# A nanobody against a helical face of a Solanum repeat protein

A lysine on one helix of this target, a pentatricopeptide repeat-containing protein from Solanum, offers a positive charge beside a stretch of glycine, leucine and valine. The binder is a 113-residue nanobody, numbered sequentially along its chain, as is the target. All complexes described here are models, and every binding outcome is a prediction drawn from them rather than a measurement.

Target sequence: MEVESLKLFEQFQEIGLKPDKLTFPIVLKICGHCLMIGTGGSLHLMAVKSGFSSDLHVNNTLLRMYARFGLIRFARQLFDEMLERDIVSWSSMMAAYVHWSDT

Starting nanobody: QVQLQESGGGLVQAGGSLRLSCAASGNIAIPIIMGWYRQAPGKEREFVAAITFYGLTEYADSVKGRFTISRDNAKNTVYLQMNSLKPEDTAVYYCASSTPLYWGQGTQVTVSS

The predicted pose of the binder on its target:
């Protein structure tokens, strides 16, 4: 399923479409699963430019994406700067520390 | 607490250049994203440019090719090089971090024709 999702995402980008509020979480999830750090960062910037970077669902997905990259400091920074947090926000951050902080 | 301090604004003739700086301080070490916004009199604040910790950039369409954002992570400072300035670039320019959550005080840029 991830291979097909990546193929569709590449086609989406090739035709010049930009993600909207409903699409950003989907494409950010693909980046997290496929460890696409560069593309994930570009999509984060696109969310900032488009004014979606304060949306709770977009931020939870960004949080999880950075955590899957192993960039825990960035995940924590985003968590700290969120205007609203829900159970997904808290659970995602705790799970990230458990997964990556096994020292 | 993040504190942001802008500098480098001023008065410049159309076609001229300015370089803005924004130093970040406080208990945030290195922001993932830092950016610039601007607000002209009687208008809403608008996105200008942003840059990630690892150097990826994004620009408003109105400034592409004229403005360049960069950052120095060791100094925790972001820069905006503004070339080919136009009177419509006249605004208060604000440095911001992340979502944005933290804002600087703003620096005035005035471009005269």
């Amino acid at each position: 399923m991830e291979v097909e999702s990546l193929k569709l995402f590449e086609q989406f980008q090739e035709i010049g479409l930009k993600p909207d509020k409903l699409t950003f979480p989907i494409v950010l999830k693909i980046c997290g699963h496929c460890l696409m750090i560069g593309t994930g960062g570009s999509l984060h910037l696109m969310a900032v430019k488009s004014g979606f970077s304060s949306d709770l669902h977009v931020n939870n997905t960004l949080l999880r994406m950075y955590a899957r990259f192993g960039l825990i400091r960035f995940a924590r920074q985003l968590f700290d700067e969120m205007l609203e947090r829900d159970i997904v926000s808290w659970s995602s951050m705790m799970a990230a520390y458990v997964h990556w902080s096994d020292t | 607490q993040v504190q942001l301090q802008e500098s480098g604004g001023g008065l410049v003739q159309a076609g001229g250049s300015l370089r803005l700086s924004c130093a970040a301080s406080g208990n945030i070490a290195i922001p993932i994203i830092m950016g610039w916004y601007r607000q002209a009199p009687g208008k809403e604040r608008e996105f200008v440019a942003a840059i990630t910790f690892y150097g990826l950039t994004e620009y408003a369409d109105s400034v592409k090719g004229r403005f360049t954002i960069s950052r120095d992570n060791a100094k925790n400072t972001v820069y905006l090089q503004m070339n080919s300035l136009k009177p419509e670039d006249t605004a208060v320019y604000y440095c911001a971090s992340s979502t944005p959550l933290y804002w600087g005080q703003g620096t005035q840029v005035t471009v005269s024709s």

At the start, that lysine, target K49, forms salt bridges with binder E58 and D61. CDR1 and CDR2 cover target L45 and F74, while CDR3 reaches target E81 and L83. Each design edits the incumbent, the best binder so far, and is ranked against it.

## CDR1 and CDR2 along the target helices

The first design, I30Q in CDR1, ranks far worse. Like the isoleucine, the glutamine hydrogen-bonds through its backbone to target Q77, and it adds bonds to target R73. Binder L101, however, loses its packing on target E81. The new polar contacts may not repay the cost of stripping water from an amide.

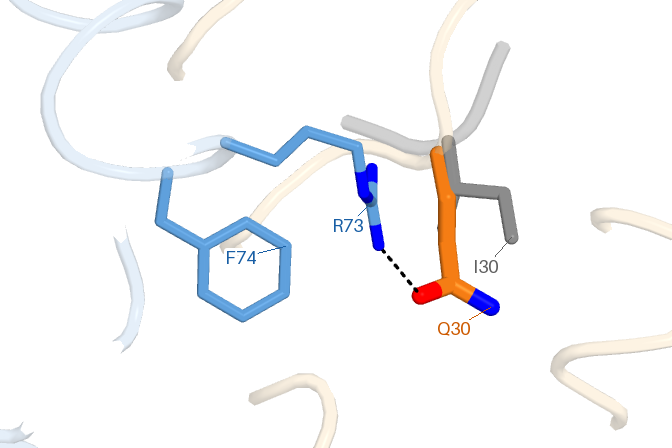
Close-up of I30Q near target R73 and F74, with the old side chain gray, the new one orange and target residues blue. Here and below, any dashes link polar atoms that lie close in one sampled model; the text follows the consensus of the predictions, so the two can differ.

I32V, also in CDR1, ranks far worse. The isoleucine lies against target F74 and Q77 and makes a backbone hydrogen bond to Q77, whereas the valine design has no reliable placement on the target. Only a methyl group is removed, which suggests that this position needs the full reach of isoleucine.

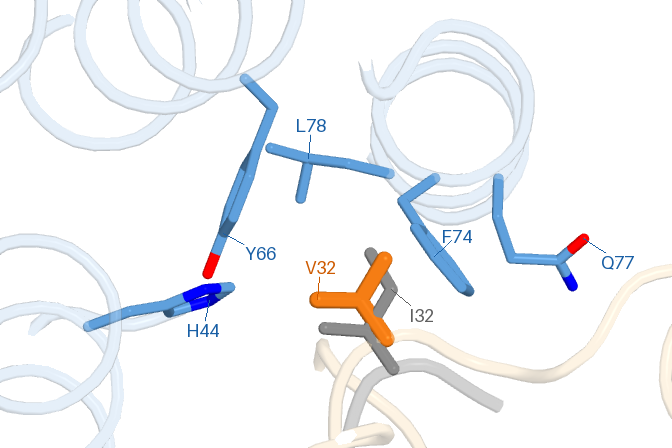
Close-up of I32V with target Y66, F74, Q77 and L78.

With I28L/F53L, the design ranks far worse, and the model cannot settle on a binding mode. Binder I28 in CDR1 has no persistent target contact, while F53 in CDR2 rests against target F74. Loss of that aromatic pairing is a plausible cause, but a change in CDR1 shape cannot be excluded.

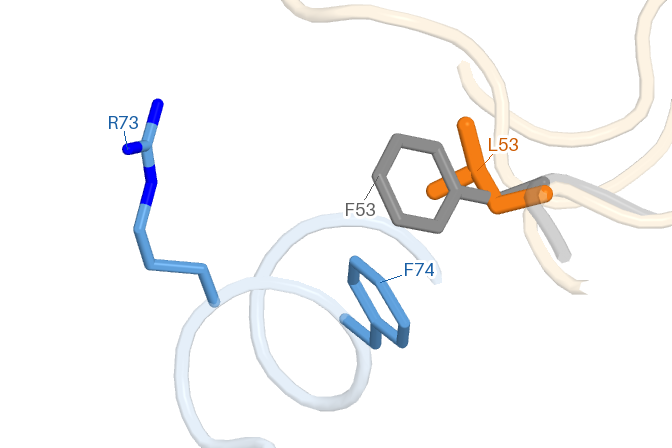
Close-up of F53L with target R73 and F74.

T52I in CDR2 ranks better and becomes the incumbent. Threonine touches target L45, and isoleucine keeps that contact while extending to target G41. A glycine leaves open space on a helix surface, which a longer, wholly nonpolar side chain probably fills well. Nearby, binder Y54 gains a hydrogen bond to the backbone of target I37.

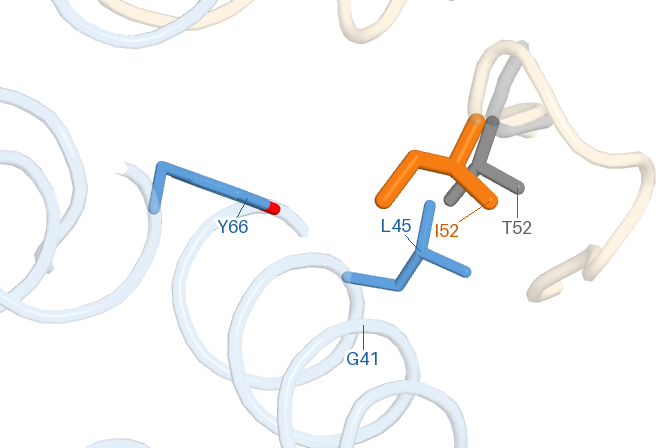
Close-up of T52I with target G41, L45 and Y66.

The CDR2 pair I52M/L56Y ranks far worse. In the incumbent, I52 covers target G41 and L45, and L56 covers target G38 and G41. The edited binder finds no dependable pose. A flexible methionine and a bulky tyrosine may fit this close approach poorly, though their effects are not separated.

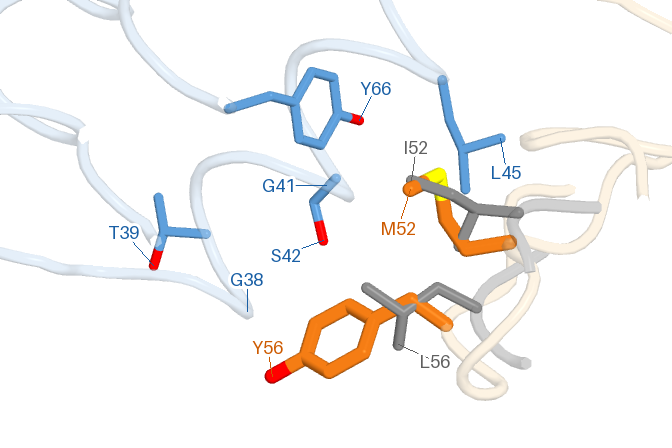
Close-up of I52M/L56Y with target G38, G41, S42 and L45.

I30L leaves the ranking about where it was and is not kept. Either residue hydrogen-bonds to target Q77 through its backbone, so moving the branch point of this nonpolar CDR1 side chain appears to matter little.

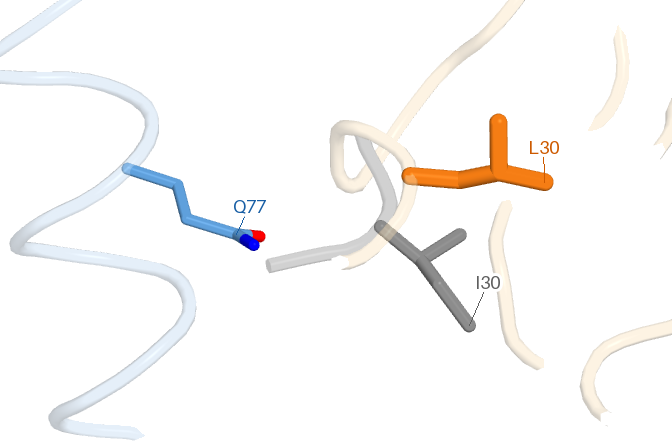
Close-up of I30L with target Q77.

## The surface from target R73 to R85

A29Y/L101R ranks better, and both edits pass into the incumbent. In CDR1, alanine only grazes target Q77, whereas tyrosine lies against both R73 and Q77. In CDR3, arginine retains the leucine's packing on target E81 and L83 and adds a hydrogen bond to the backbone of M82, despite approaching the like charge of target R85. Binder S97 also gains a bond to target E81. Either edit, or both, could account for the improvement.

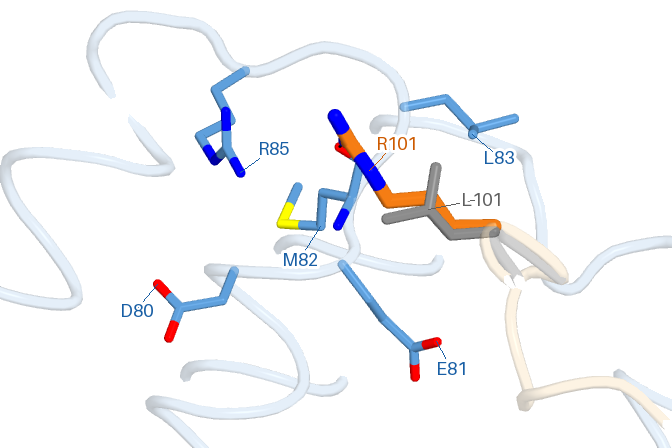
Close-up of L101R with target E81, M82, L83 and R85.

The CDR3 edit T99Y ranks worse. Threonine touches target E81, and its backbone bonds to the target loop at S53 and S54. Tyrosine packs against target L78 and E81 but gives up those bonds, and binder S97 loses its bond to E81. The ring seems to gain surface at the expense of the loop's anchoring.

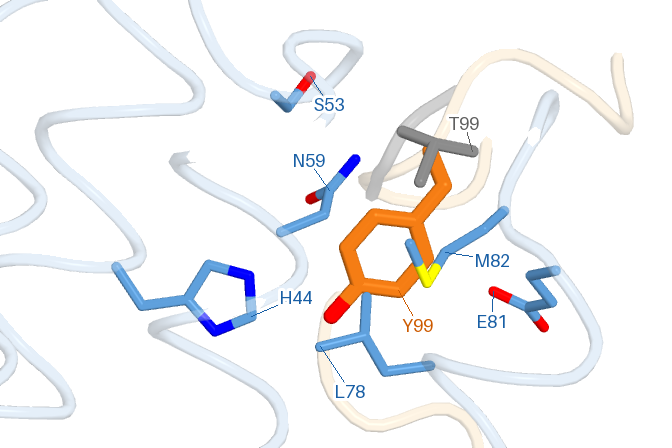
Close-up of T99Y with target S53, L78, E81 and M82.

Tried on the present incumbent, I30L again ranks about the same and is set aside. The backbone bond to target Q77 persists, and the neighboring binder Y29 evidently creates no preference between the two isomers.

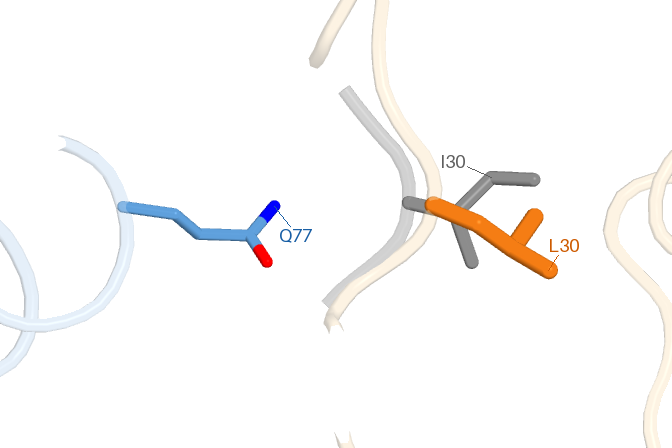
Close-up of I30L beside target Q77.

P31H/I52F/S98D, spanning all three CDRs, ranks far worse and yields no trustworthy complex. Binder P31 only brushes target Q77, I52 covers target G41 and L45, and S98 bonds to target S53 and E81. Aspartate would put a negative charge beside E81, phenylalanine may crowd the helix, and losing proline may loosen CDR1. None of these possibilities is isolated.

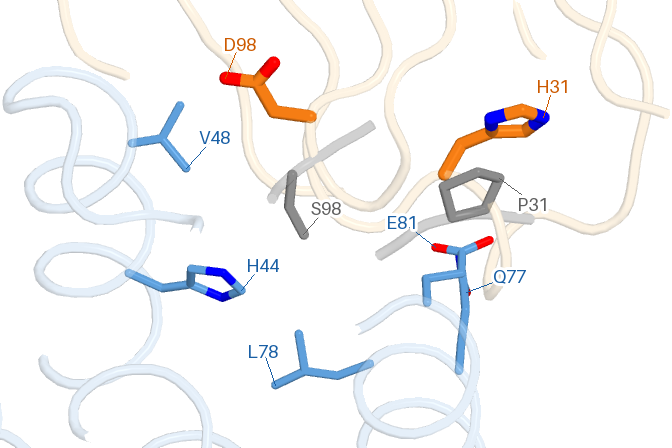
Close-up of P31H and S98D with target H44, Q77, L78 and E81.

The design carrying I30L/I33V/T99I ranks better and takes over as incumbent. In CDR3, I99 keeps the backbone bond to target S53, drops the one to S54, and extends the threonine's packing from target E81 to L78, M82 and L83. Isoleucine branches as threonine does, so it may preserve the loop's shape while burying more nonpolar surface.

In CDR1, V33 retains target H44 and L45 but no longer reaches V48, and binder S98 now packs against and bonds to H44. Binder L30 and I32 lose their backbone bonds to target Q77, and binder Y102 leaves target E81. This comparison alone cannot apportion the gain.

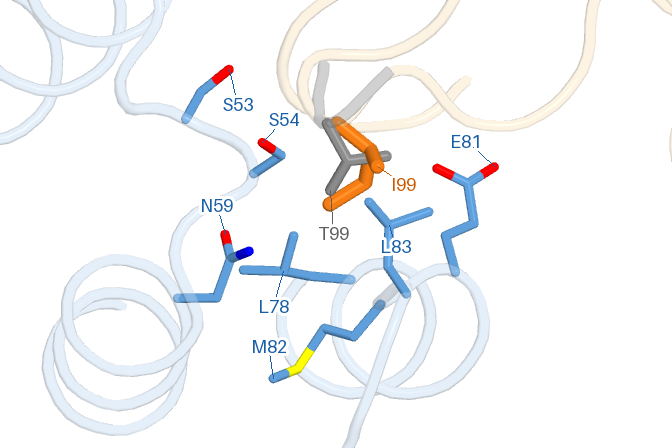
Close-up of T99I with target S53, L78, E81, M82 and L83.

## The helix bearing target L45 and K49

L56Y/E58W in CDR2 ranks far worse, with no convincing placement of the binder. In the incumbent, L56 sits against target G38 and S42, while E58 lies across target L45 and forms its salt bridge with K49. Tryptophan cannot supply that charge pairing, and two large rings may also obstruct the approach to the helix.

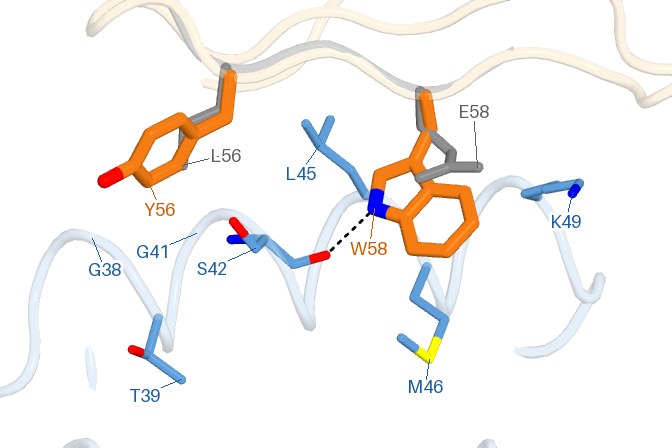
Close-up of L56Y/E58W with target G38, S42, L45 and K49.

Another CDR2 pair, F53L/L56I, ranks worse. Binder L53 still touches target F74, and I56 adds target G41 and L45 to the leucine's G38 and S42. CDR1 contacts shift as well: Y29 loses target R73 and Q77, and I32 trades target Y66 for Q77. The wider contact at position 56 may not offset these losses or the missing ring at 53.

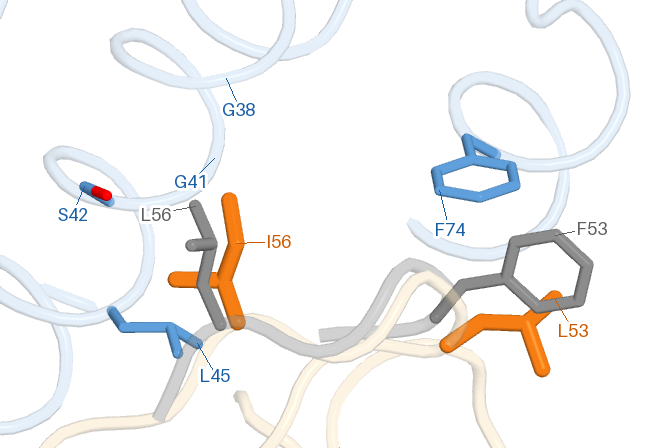
Close-up of F53L/L56I with target G38, G41, S42, L45 and F74.

A50Y/E58Y/I99H ranks far worse, and its position on the target is unresolved. In CDR2, the small A50, just within reach of target L45 and V48, becomes bulky, and E58 loses the charge that pairs with target K49. In CDR3, a polar ring replaces the isoleucine lying against target L78, M82 and L83. Any of these could be responsible.

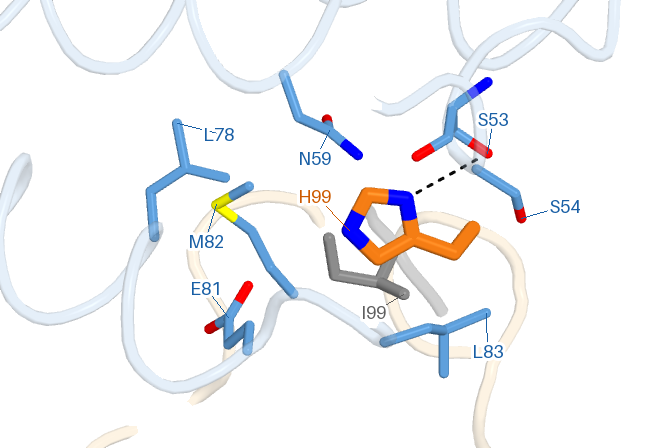
Close-up of I99H with target S53, L78, E81, M82 and L83.

On its own, V33F in CDR1 ranks far worse. Phenylalanine adds target V48 to the valine's H44 and L45, but CDR3 loses the backbone bond from I99 to target S53 and the bonds from R101 to the backbone of target E81 and M82. The ring probably acts as a wedge that keeps CDR3 from seating.

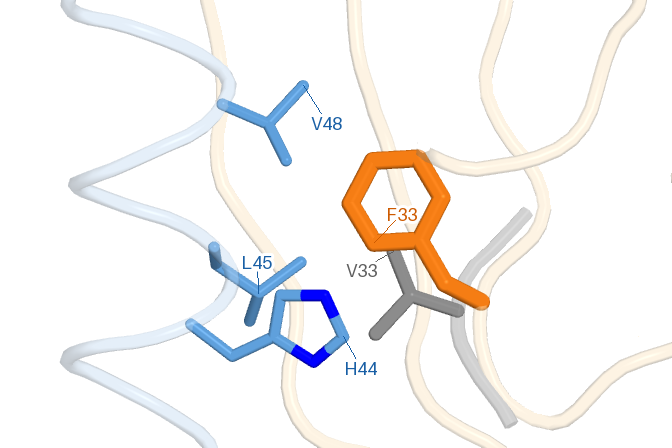
Close-up of V33F with target H44, L45 and V48.

## CDR1 and CDR2 across the center and rim

Y29Q/I51Y ranks far worse. In the incumbent, Y29 of CDR1 lies against target R73 and bonds through its backbone to Q77, while I51 of CDR2 scarcely meets target L45. Neither replacement holds a lasting contact, and the binder adopts a different pose. Position 51 usually faces into a nanobody's core, so tyrosine there could distort CDR2, although the lost ring at 29 may matter too.

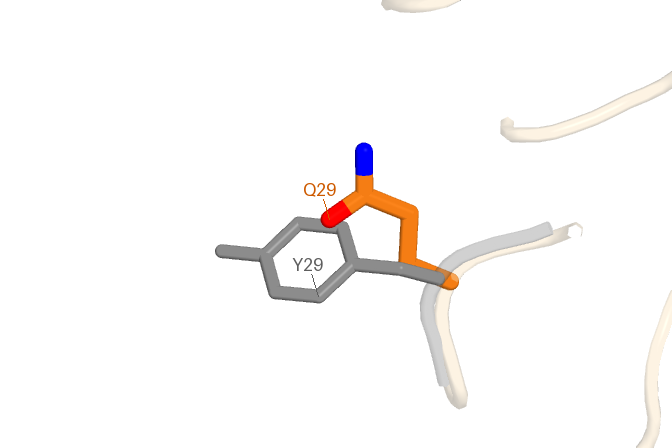
Close-up of Y29Q with the two binders superimposed, and no target residue near enough to be drawn.

The reversion V33I ranks level with the incumbent, so valine stays. Isoleucine adds target V48 to H44 and L45, while binder S98 loses its contacts with H44, an apparently even trade. Since I30L was also neutral alone, T99I is the likeliest source of the earlier triple edit's gain.

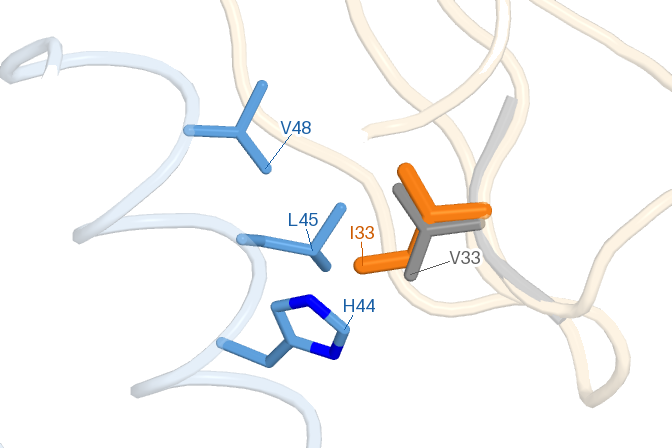
Close-up of V33I with target H44, L45 and V48.

For Y54T in CDR2, the ranking is far worse. Tyrosine packs against target I37 and hydrogen-bonds to its backbone, whereas threonine keeps no stable contact. Binder L56 also loses target G38, and binder Y29 and S98 lose hydrogen bonds. Despite new contacts from binder I32 and I52, the long aromatic side chain appears necessary to secure this edge.

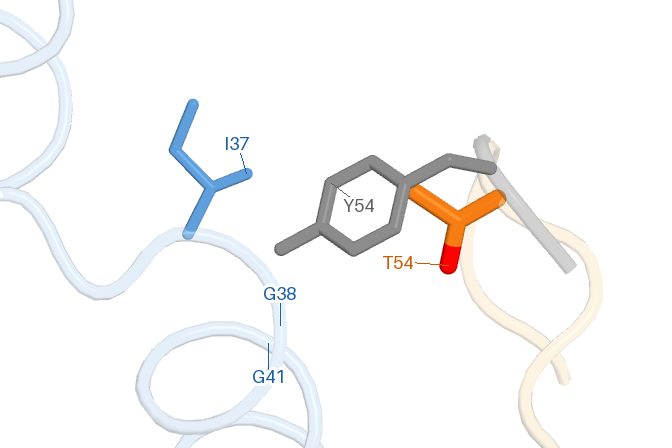
Close-up of Y54T with target I37, G38 and G41.

P31I in CDR1 ranks much the same and is not adopted. Proline only skims target F74, Q77 and E81, while isoleucine packs on Q77, and binder L30 now meets target R73, F74 and Q77. In exchange, binder Y29 loses target R73 and Q77, and S98 loses its bond to target H44. Contacts seem to be redistributed without net benefit.

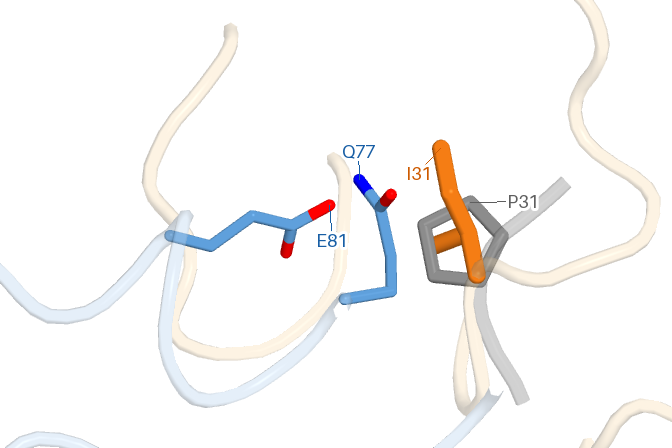
Close-up of P31I with target Q77 and E81.

## The assembled interface

The best design overall carries A29Y/I30L/I33V/T52I/T99I/L101R. It ranks far better than the starting nanobody, and its interface is predicted with confidence.

Final nanobody: QVQLQESGGGLVQAGGSLRLSCAASGNIYLPIVMGWYRQAPGKEREFVAAIIFYGLTEYADSVKGRFTISRDNAKNTVYLQMNSLKPEDTAVYYCASSIPRYWGQGTQVTVSS

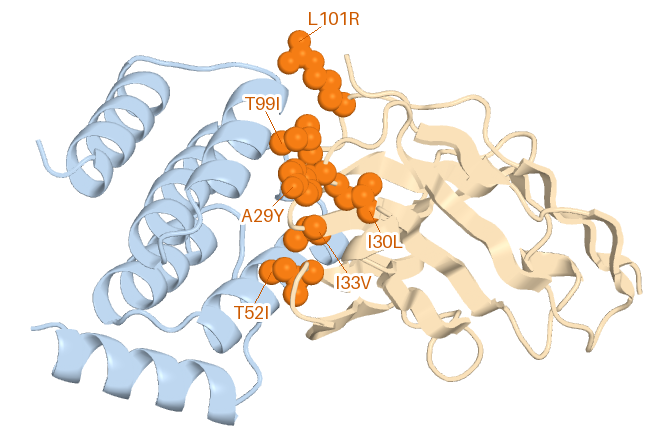
The whole final complex, with the target pale blue, the binder pale orange and side chains that differ from the start shown as orange spheres.

The predictions favor branched aliphatic side chains at the center: isoleucine at binder 52 over target G41 and L45, isoleucine at 32 against target Y66 and F74, and valine or isoleucine at 33 against target H44 and L45. Isoleucine also suits binder 99, where it covers target L78, M82 and L83 while retaining a backbone bond to target S53.

At the rim, they favor tyrosine at binder 54, reaching target I37. Evidence from combined edits also supports Y29 against target R73, F53 against target F74, L56 over target G38, and R101 bonding to the target backbone at E81 and M82. Binder E58 and D61 complement target K49, and S97 and S98 bond to target E81 and H44, although none of these is tested alone.

The models disfavor aromatic rings at binder 33 and 99, shortening at 32 or 54, and glutamine at 30. Designs with rings at 50, 51, 52, 56 or 58, or aspartate at 98, also rank poorly, though always alongside other edits. An added contact is thus no guarantee of better predicted binding, particularly when it displaces a neighboring loop's hydrogen bonds.